# Fitting an antibody Fv to an ArsR-type helix-turn-helix protein

A polar protein surface is awkward to bind, because every hydrogen bond to water that a partner displaces needs a replacement. This site, on an HTH arsR-type domain-containing protein from Bacillota, poses that problem. It is mostly helical and mixes serines, amides and both kinds of charge with a few nonpolar side chains.

Target sequence: MEIVDVLKALADETRVRILNLLHREPLCVCDLETVLRISQSNASRHVTKLKTAKLLIGEKQAQWVYYRVDEKTLEQYSFLKELLAREISNHPKCRMDVERLKKYRDSGGNCEHMVKITDD

Starting Fv: VH: QVQLVQSGAEVKKPGASVKVSCKGSGYTFTGYLLHWVRQAPGQRLEWIGEINPYRGRAYYNQKFKGRVTLTVDISASTAYMELSSLRSEDTAVYYCARDLDFADDDRDIYVWGQGTLVTVSS VL: DVVMTQSPLSLPVTPGEPASISCRSSQSLLDFGDDDFLNWYLQKPGQSPQLLIYGASNRASGVPDRFSGSGSGTDFTLKISRVEAEDVGVYYCMQTLGDVQTFGQGTKVEIK

Folding the sequences together gives this model.
Amino acid sequence: MEIVDVLKALADETRVRILNLLHREPLCVCDLETVLRISQSNASRHVTKLKTAKLLIGEKQAQWVYYRVDEKTLEQYSFLKELLAREISNHPKCRMDVERLKKYRDSGGNCEHMVKITDD
Amino acid sequence: QVQLVQSGAEVKKPGASVKVSCKGSGYTFTGYLLHWVRQAPGQRLEWIGEINPYRGRAYYNQKFKGRVTLTVDISASTAYMELSSLRSEDTAVYYCARDLDFADDDRDIYVWGQGTLVTVSS
Amino acid sequence: DVVMTQSPLSLPVTPGEPASISCRSSQSLLDFGDDDFLNWYLQKPGQSPQLLIYGASNRASGVPDRFSGSGSGTDFTLKISRVEAEDVGVYYCMQTLGDVQTFGQGTKVEIK
Repeated sequence: MEIVDVLKALADETRVRILNLLHREPLCVCDLETVLRISQSNASRHVTKLKTAKLLIGEKQAQWVYYRVDEKTLEQYSFLKELLAREISNHPKCRMDVERLKKYRDSGGNCEHMVKITDD
Repeated sequence: QVQLVQSGAEVKKPGASVKVSCKGSGYTFTGYLLHWVRQAPGQRLEWIGEINPYRGRAYYNQKFKGRVTLTVDISASTAYMELSSLRSEDTAVYYCARDLDFADDDRDIYVWGQGTLVTVSS
Repeated sequence: DVVMTQSPLSLPVTPGEPASISCRSSQSLLDFGDDDFLNWYLQKPGQSPQLLIYGASNRASGVPDRFSGSGSGTDFTLKISRVEAEDVGVYYCMQTLGDVQTFGQGTKVEIK
């Protein structure tokens, strides 16, 4: 895996937001749609691009594929850990995404039970 | 072979509703998003929305939100588009269509139904 | 919404001649590290649209070599190296960037 492929995959706001959420916990595409408030087709293509760059791993559990950050890639490119921990996690949009994720989970949201999240 | 077969032409009066069906065959129906697109006479193609057949979850073009409902019947491998409060401007051919790739992948609309003409006239 | 603008809107051709269709978007469709968010479709007379090109430059399965897509960002081109009679119809570009997909006006290719 070339470092340039990793950097290109990170050069998109939606992919950065997805990576930030998946750094915290495994999520399926339906979770990402809800938390990020984007269409399924938009979420799934960005997940695929991150997977192709080896930034994500997918794991099937029952009928769902859950995605998480590929830890081998974080070990190989240690700057990614710092990027996620400092720059990405502190970005206002990424902090709002994490707050929406918490609200989603607190309301019982998951891949089997979708819930709506209101911004209030 | 992958096929999307739509219901027949409809003639409706203004204010009525129409429900167009789209039956998928030759593939795992729940594995692909379905899109709905329309084309009024002499006009460009216009994307209406998409639906995940497994979850029954839809995402709509805001232009149609409030008037359009996308649903599925998994057991019949059939999707439905219902458009309410019809106007003469809604006269169009309505298409259902499926993505190119298997499962959750992409927006490369590839397999199209034959189209359903909906005519709205008084 | 992303506005897609095609030119020309009408393109009369002689069989065997090349043809070129332009598509411009109101926003950049560039994706660093992957193909641009742009597809091309052909709608032959009396038929449903069919996918020709995805990701700006990749031919869909079964599409002849005479079709090629190029461009990046906001400016894209579909070329037909040698137009055949079966290539008549309306060509559309479609952006895949946003949550709402939008099409160009269409370019009608017809035999003169």

Binder residues are marked VH or VL, and unmarked residues belong to the target. Numbering is sequential along each chain and follows no antibody scheme. All structures and outcomes here are model predictions, untested by experiment. Each trial modifies the current lead, initially the starting Fv.

## 1. VH Leu33 to Asn and VL Thr96 to Glu

VH Leu33, in CDR-H1, rests against Gln40 and Ser41, while VL Thr96, in CDR-L3, hydrogen-bonds to Arg45 through its backbone. The pair of swaps ranks far worse, and the variant cannot be placed reliably on the target. Lost leucine packing or a poorly accommodated glutamate could be responsible.

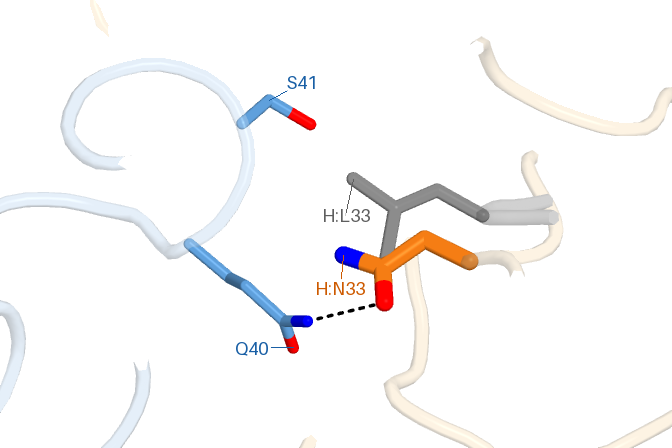
VH Leu33 to Asn beside Gln40 and Ser41, with the old side chain gray, the new one orange and target residues blue. The close-ups each come from a single predicted structure, whose polar contacts are dashed; a bond that most other predictions lack is treated as absent in the text.

## 2. VH Glu50 to Leu and VL Gly98 to Tyr

VH Glu50, in CDR-H2, hydrogen-bonds to the backbone of Gln40 and Ser41 and to the Ser41 side chain. VL Gly98 only grazes Arg45. Predicted binding is much weaker, with no dependable pose. Leucine cannot make the glutamate's hydrogen bonds, although tyrosine might also crowd CDR-L3.

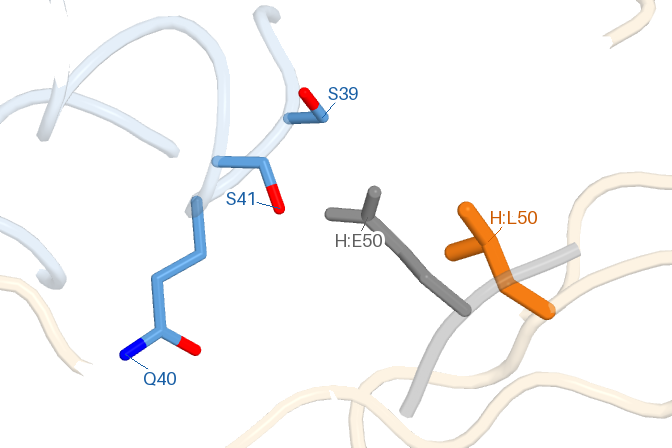
VH Glu50 to Leu, with Ser39, Gln40 and Ser41.

## 3. VH Arg57 to Asn and VL Leu97 to Asn

VH Arg57, in CDR-H2, forms a salt bridge with Glu33, hydrogen-bonds to Thr34 and lies against Met114. The backbone of VL Leu97 bonds to Arg45. This variant ranks about the same, so the current lead stays. VH Asn57 hydrogen-bonds to Glu33, and VL Asn97 scarcely reaches Arg45. Both swaps may be neutral, or their effects may cancel.

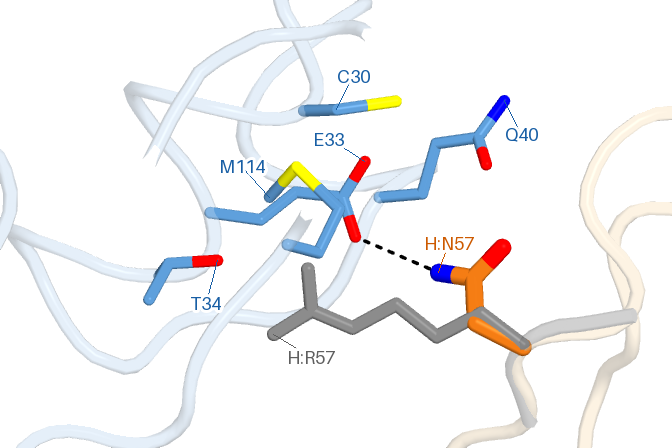
VH Arg57 to Asn, near Glu33, Thr34 and Met114.

## 4. VL Gln101 to Leu

VL Gln101 sits in CDR-L3 and has no persistent contact with the target. The leucine variant underperforms in silico, and its placement is uncertain. Target contacts do not explain this; perhaps the glutamine supports the loop's shape.

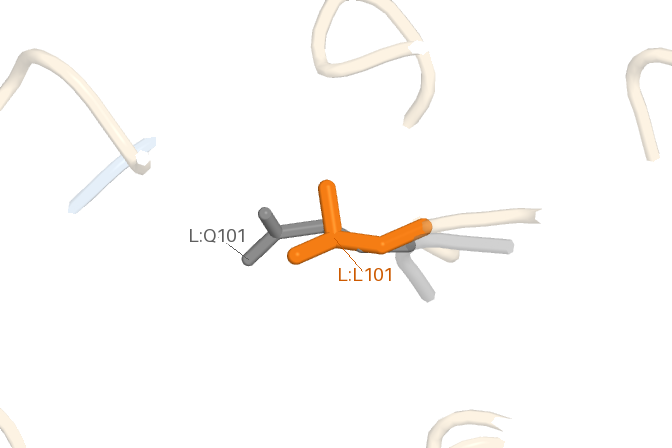
VL Gln101 to Leu, with no target residue near enough to draw.

## 5. VH Leu33 to His and VL Gly33 to Asp

VH Leu33 covers Gln40 and Ser41, and VL Gly33, in CDR-L1, brushes Lys8. The result is a poorer predicted binder with no settled pose. Both polar replacements for VH Leu33 accompany losses, which suggests a preference for nonpolar packing, but neither is tested alone.

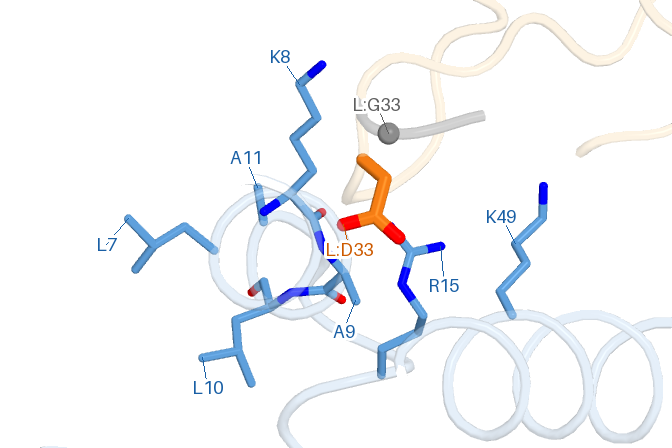
VL Gly33 to Asp, laid onto the earlier design's pose near Lys8, Ala9, Arg15 and Lys49.

## 6. VH Glu50 to Lys

This single swap reverses the charge facing Gln40 and Ser41. It is predicted to be severely damaging, and no clear binding mode emerges. The carboxylate probably accepts hydrogen bonds from backbone NH groups, which lysine's ammonium group cannot do.

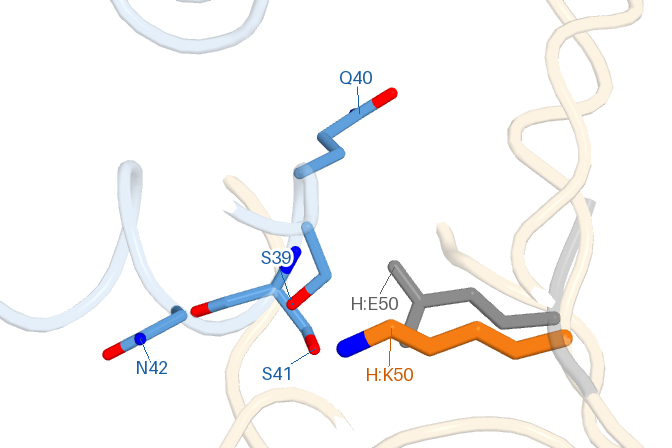
VH Glu50 to Lys, superimposed on the earlier design's pose beside Ser39, Gln40, Ser41 and Asn42.

## 7. VL Gly33 to Asp and VL Asp99 to Ser

VL Gly33 makes only glancing contact with Lys8. VL Asp99, in CDR-L3, nestles against Ile38 and Ser39 and hydrogen-bonds to Asn42 and to both backbone and side chain of Ser39. The variant ranks worse, leaving no trustworthy contacts to inspect. Serine may be too short to sustain that network, but VL Asp33, shared with trial 5, is also a suspect.

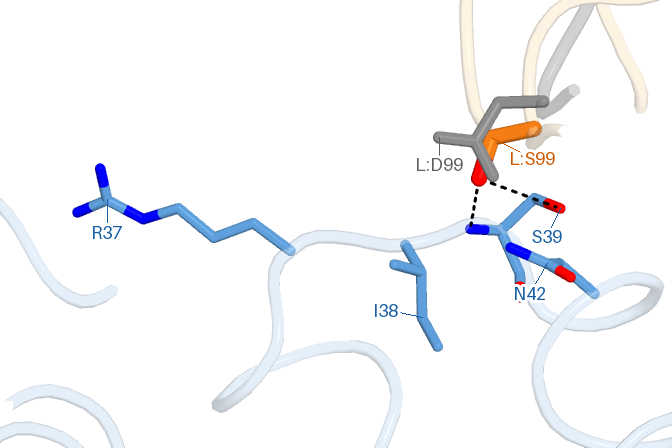
VL Asp99 to Ser, with Arg37, Ile38, Ser39 and Asn42.

## 8. VH Arg55 to Phe

VH Arg55, in CDR-H2, lies across Cys30, Trp64 and Met114 and hydrogen-bonds to the Cys111 backbone. With phenylalanine, predicted binding is weaker and the pose is unresolved. Although the patch is largely nonpolar, it seems to suit a flexible chain whose polar tip can reach a backbone carbonyl.

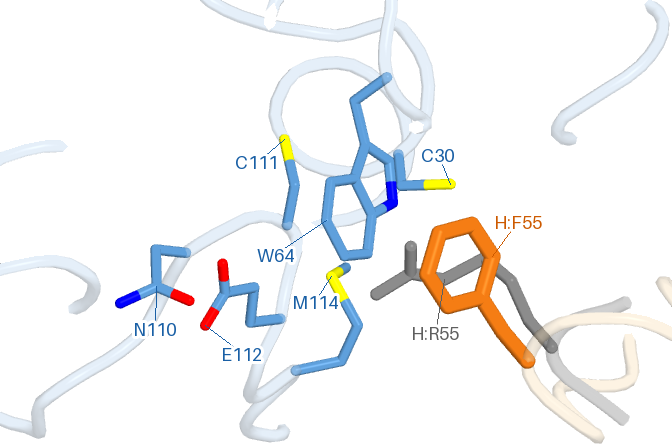
VH Arg55 to Phe, among Cys30, Trp64, Cys111 and Met114.

## 9. VH Glu50 to Asn

A neutral amide replaces the carboxylate that engages Gln40 and Ser41. The swap ranks worse and yields no convincing pose. Asparagine can still accept hydrogen bonds, which may explain why it costs less than lysine, but it lacks glutamate's reach and charge.

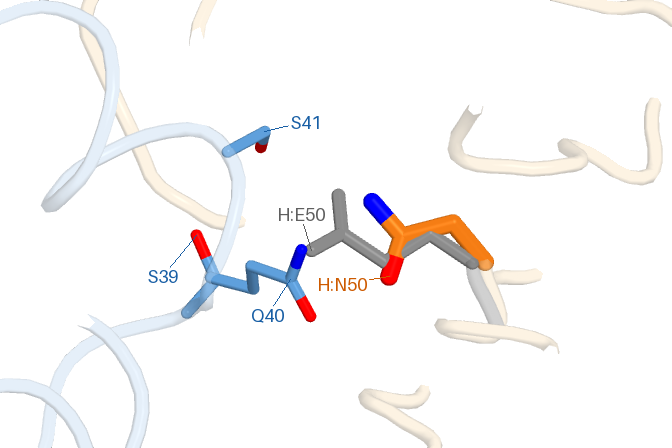
VH Glu50 to Asn, laid onto the earlier design's pose by Ser39, Gln40 and Ser41.

## 10. VH Arg57 to Asn

The arginine that contacts Glu33, Thr34 and Met114 is now replaced on its own. The variant outperforms the starting Fv in silico and becomes the current lead. VH Asn57 keeps just a hydrogen bond to Glu33, so the contacts offer no obvious reason for the gain. A short, neutral side chain may be cheaper to immobilize and desolvate. Comparison with trial 3 implies that VL Leu97 to Asn offsets this benefit.

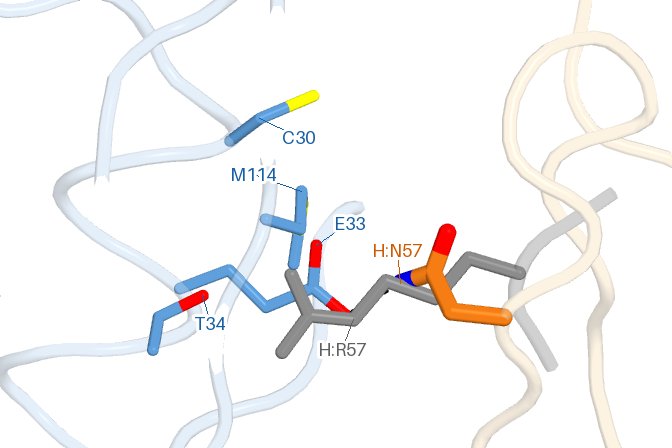
VH Arg57 to Asn, with Cys30, Glu33, Thr34 and Met114.

## 11. VL Thr96 to Glu and VL Asp99 to Leu

In the current lead, VL Thr96 leans on Arg45 and bonds to it through the backbone. VL Asp99 touches Ile38 and bonds to Asn42 and the Ser39 backbone. Together the swaps give a far poorer predicted binder of uncertain orientation. Leucine cannot replace the aspartate's hydrogen bonds. However, VL Glu96 also features in the large loss of trial 1, so an acid near Arg45 is not necessarily helpful.

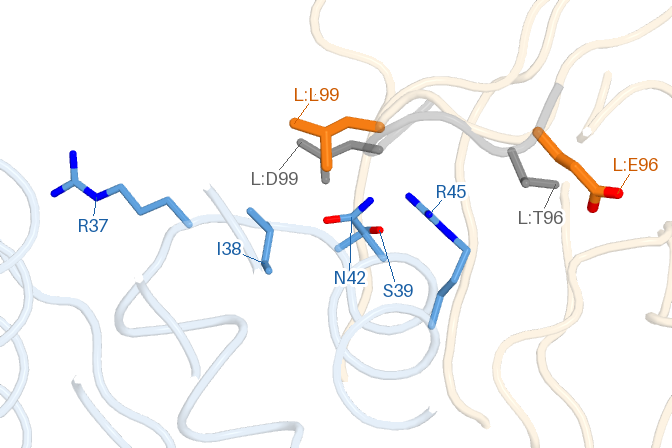
VL Asp99 to Leu and VL Thr96 to Glu, near Ile38, Ser39, Asn42 and Arg45.

## 12. VH Tyr54 to Lys and VL Phe37 to Tyr

VH Tyr54, in CDR-H2, sits against Gln63 and Trp64 and hydrogen-bonds to the glutamine. VL Phe37, in CDR-L1, contacts His46 and Lys49. The combination is predicted to be advantageous, and both swaps join the current lead.

The pose shifts, leaving VH Lys54 just in reach of Gln63 and VL Tyr37 against Arg45. VH Asn57 now meets Met114, and VH Arg107 gains packing and a hydrogen bond with Ser41. Meanwhile VH Leu33 leaves Gln40, and Lys49 loses its salt bridge to VL Asp31 and its contact with VL Asp34. The benefit may come from this overall reseating, and it cannot be assigned to either swap.

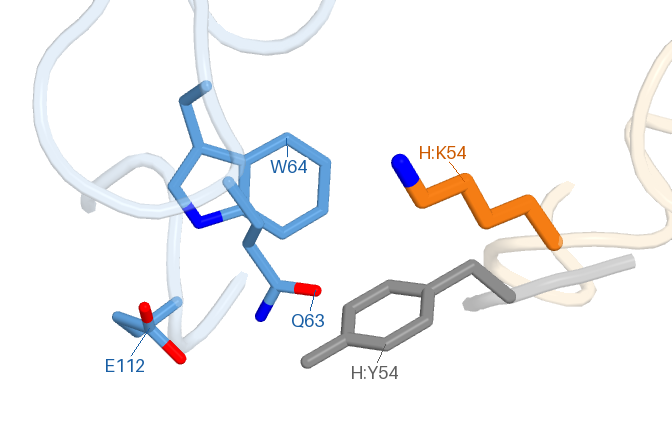
VH Tyr54 to Lys, with Gln63, Trp64 and Glu112.

## 13. VL Phe32 to Ser and VL Gly33 to Phe

These swaps move an aromatic ring one place along CDR-L1. VL Phe32 contacts Lys8, Ala9 and Lys49 and makes a backbone hydrogen bond to Lys49, which VL Gly33 merely skims. Predicted binding is stronger, and both swaps are carried forward.

VL Phe33 lies against Lys8, Ala9, Arg15 and Lys49, while VL Ser32 hydrogen-bonds to Arg15 and the Lys8 backbone. VL Asp31 switches its salt bridge from Arg15 to Lys49, and VH Asn57 loses Met114. The pair plausibly divides the work, with the ring covering the aliphatic stems of the basic residues and the serine satisfying polar groups.

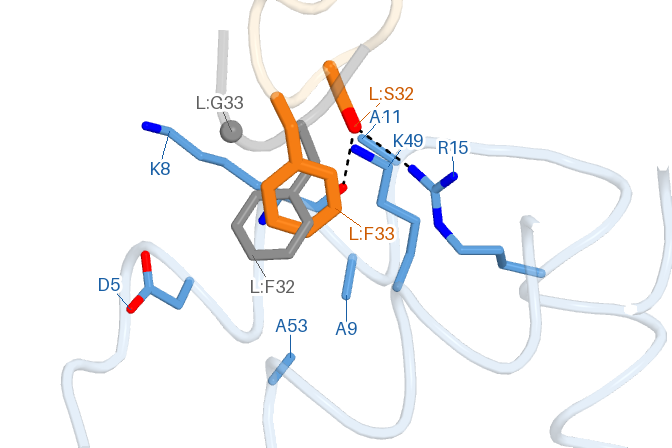
VL Phe32 to Ser and VL Gly33 to Phe, beside Lys8, Ala9, Arg15 and Lys49.

## 14. VH Lys54 to His and VL Asp31 to Tyr

In the current lead, VH Lys54 now rests on Gln63 and Trp64 and bonds to the Gln63 backbone, while VL Asp31 pairs with Lys49. The variant ranks far worse and has no well-defined pose. Removing the salt bridge is one plausible cause, and histidine's shorter reach is another.

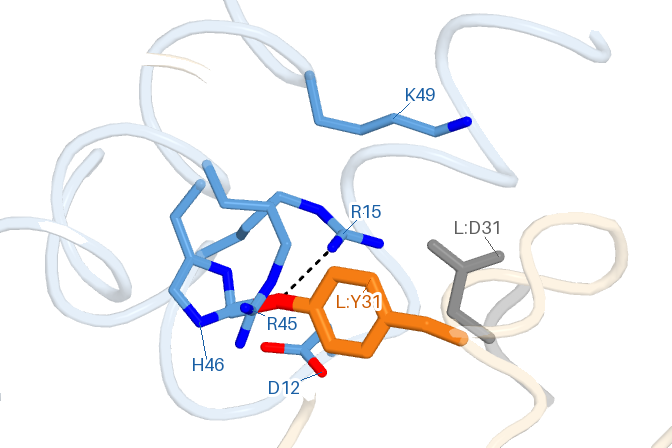
VL Asp31 to Tyr, with Asp12, Arg15, Arg45 and Lys49.

## The resulting design

The best design is that of trial 13, which carries VH Lys54 and VH Asn57 together with VL Ser32, VL Phe33 and VL Tyr37. It ranks far better than the start, and its interface is predicted with confidence.

Final Fv: VH: QVQLVQSGAEVKKPGASVKVSCKGSGYTFTGYLLHWVRQAPGQRLEWIGEINPKRGNAYYNQKFKGRVTLTVDISASTAYMELSSLRSEDTAVYYCARDLDFADDDRDIYVWGQGTLVTVSS VL: DVVMTQSPLSLPVTPGEPASISCRSSQSLLDSFDDDYLNWYLQKPGQSPQLLIYGASNRASGVPDRFSGSGSGTDFTLKISRVEAEDVGVYYCMQTLGDVQTFGQGTKVEIK

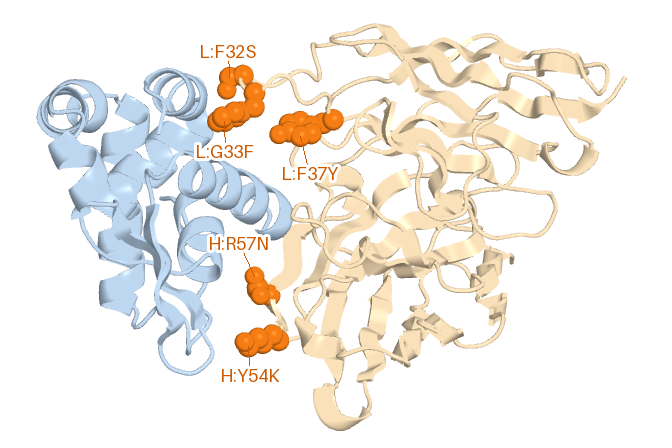
The final complex, with the target pale blue, the binder pale orange and side chains that differ from the start as orange spheres.

## What this target wants from a binder

The predictions favor carboxylates facing the stretch from Ser39 to Asn42. VH Glu50 has the clearest support, since both isolated replacements rank lower. VL Asp99 appears to play a similar part, though it is changed only in paired swaps. Nonpolar VH Leu33 and hydrogen-bonding VH Arg107 flank this core.

Around Trp64, the favored design uses long side chains that both pack and reach the target's backbone, namely VH Arg55 and, less certainly, VH Lys54. Opposite Glu33, neutral VH Asn57 is preferred to a salt-bridging arginine. The basic patch of Lys8, Arg15 and Lys49 is best served by VL Ser32 and VL Phe33 together, with VL Asp31 and VL Asp35 supplying countercharge and VL Tyr37 covering nearby Arg45.

The predictions argue against removing the core acids, placing phenylalanine at VH position 55, or adding acids at VL positions 33 and 96 simply because positive charge is close. They also favor leaving CDR-L3 intact, including VL Leu97 and VL Gln101, the latter of which matters without steadily touching the target.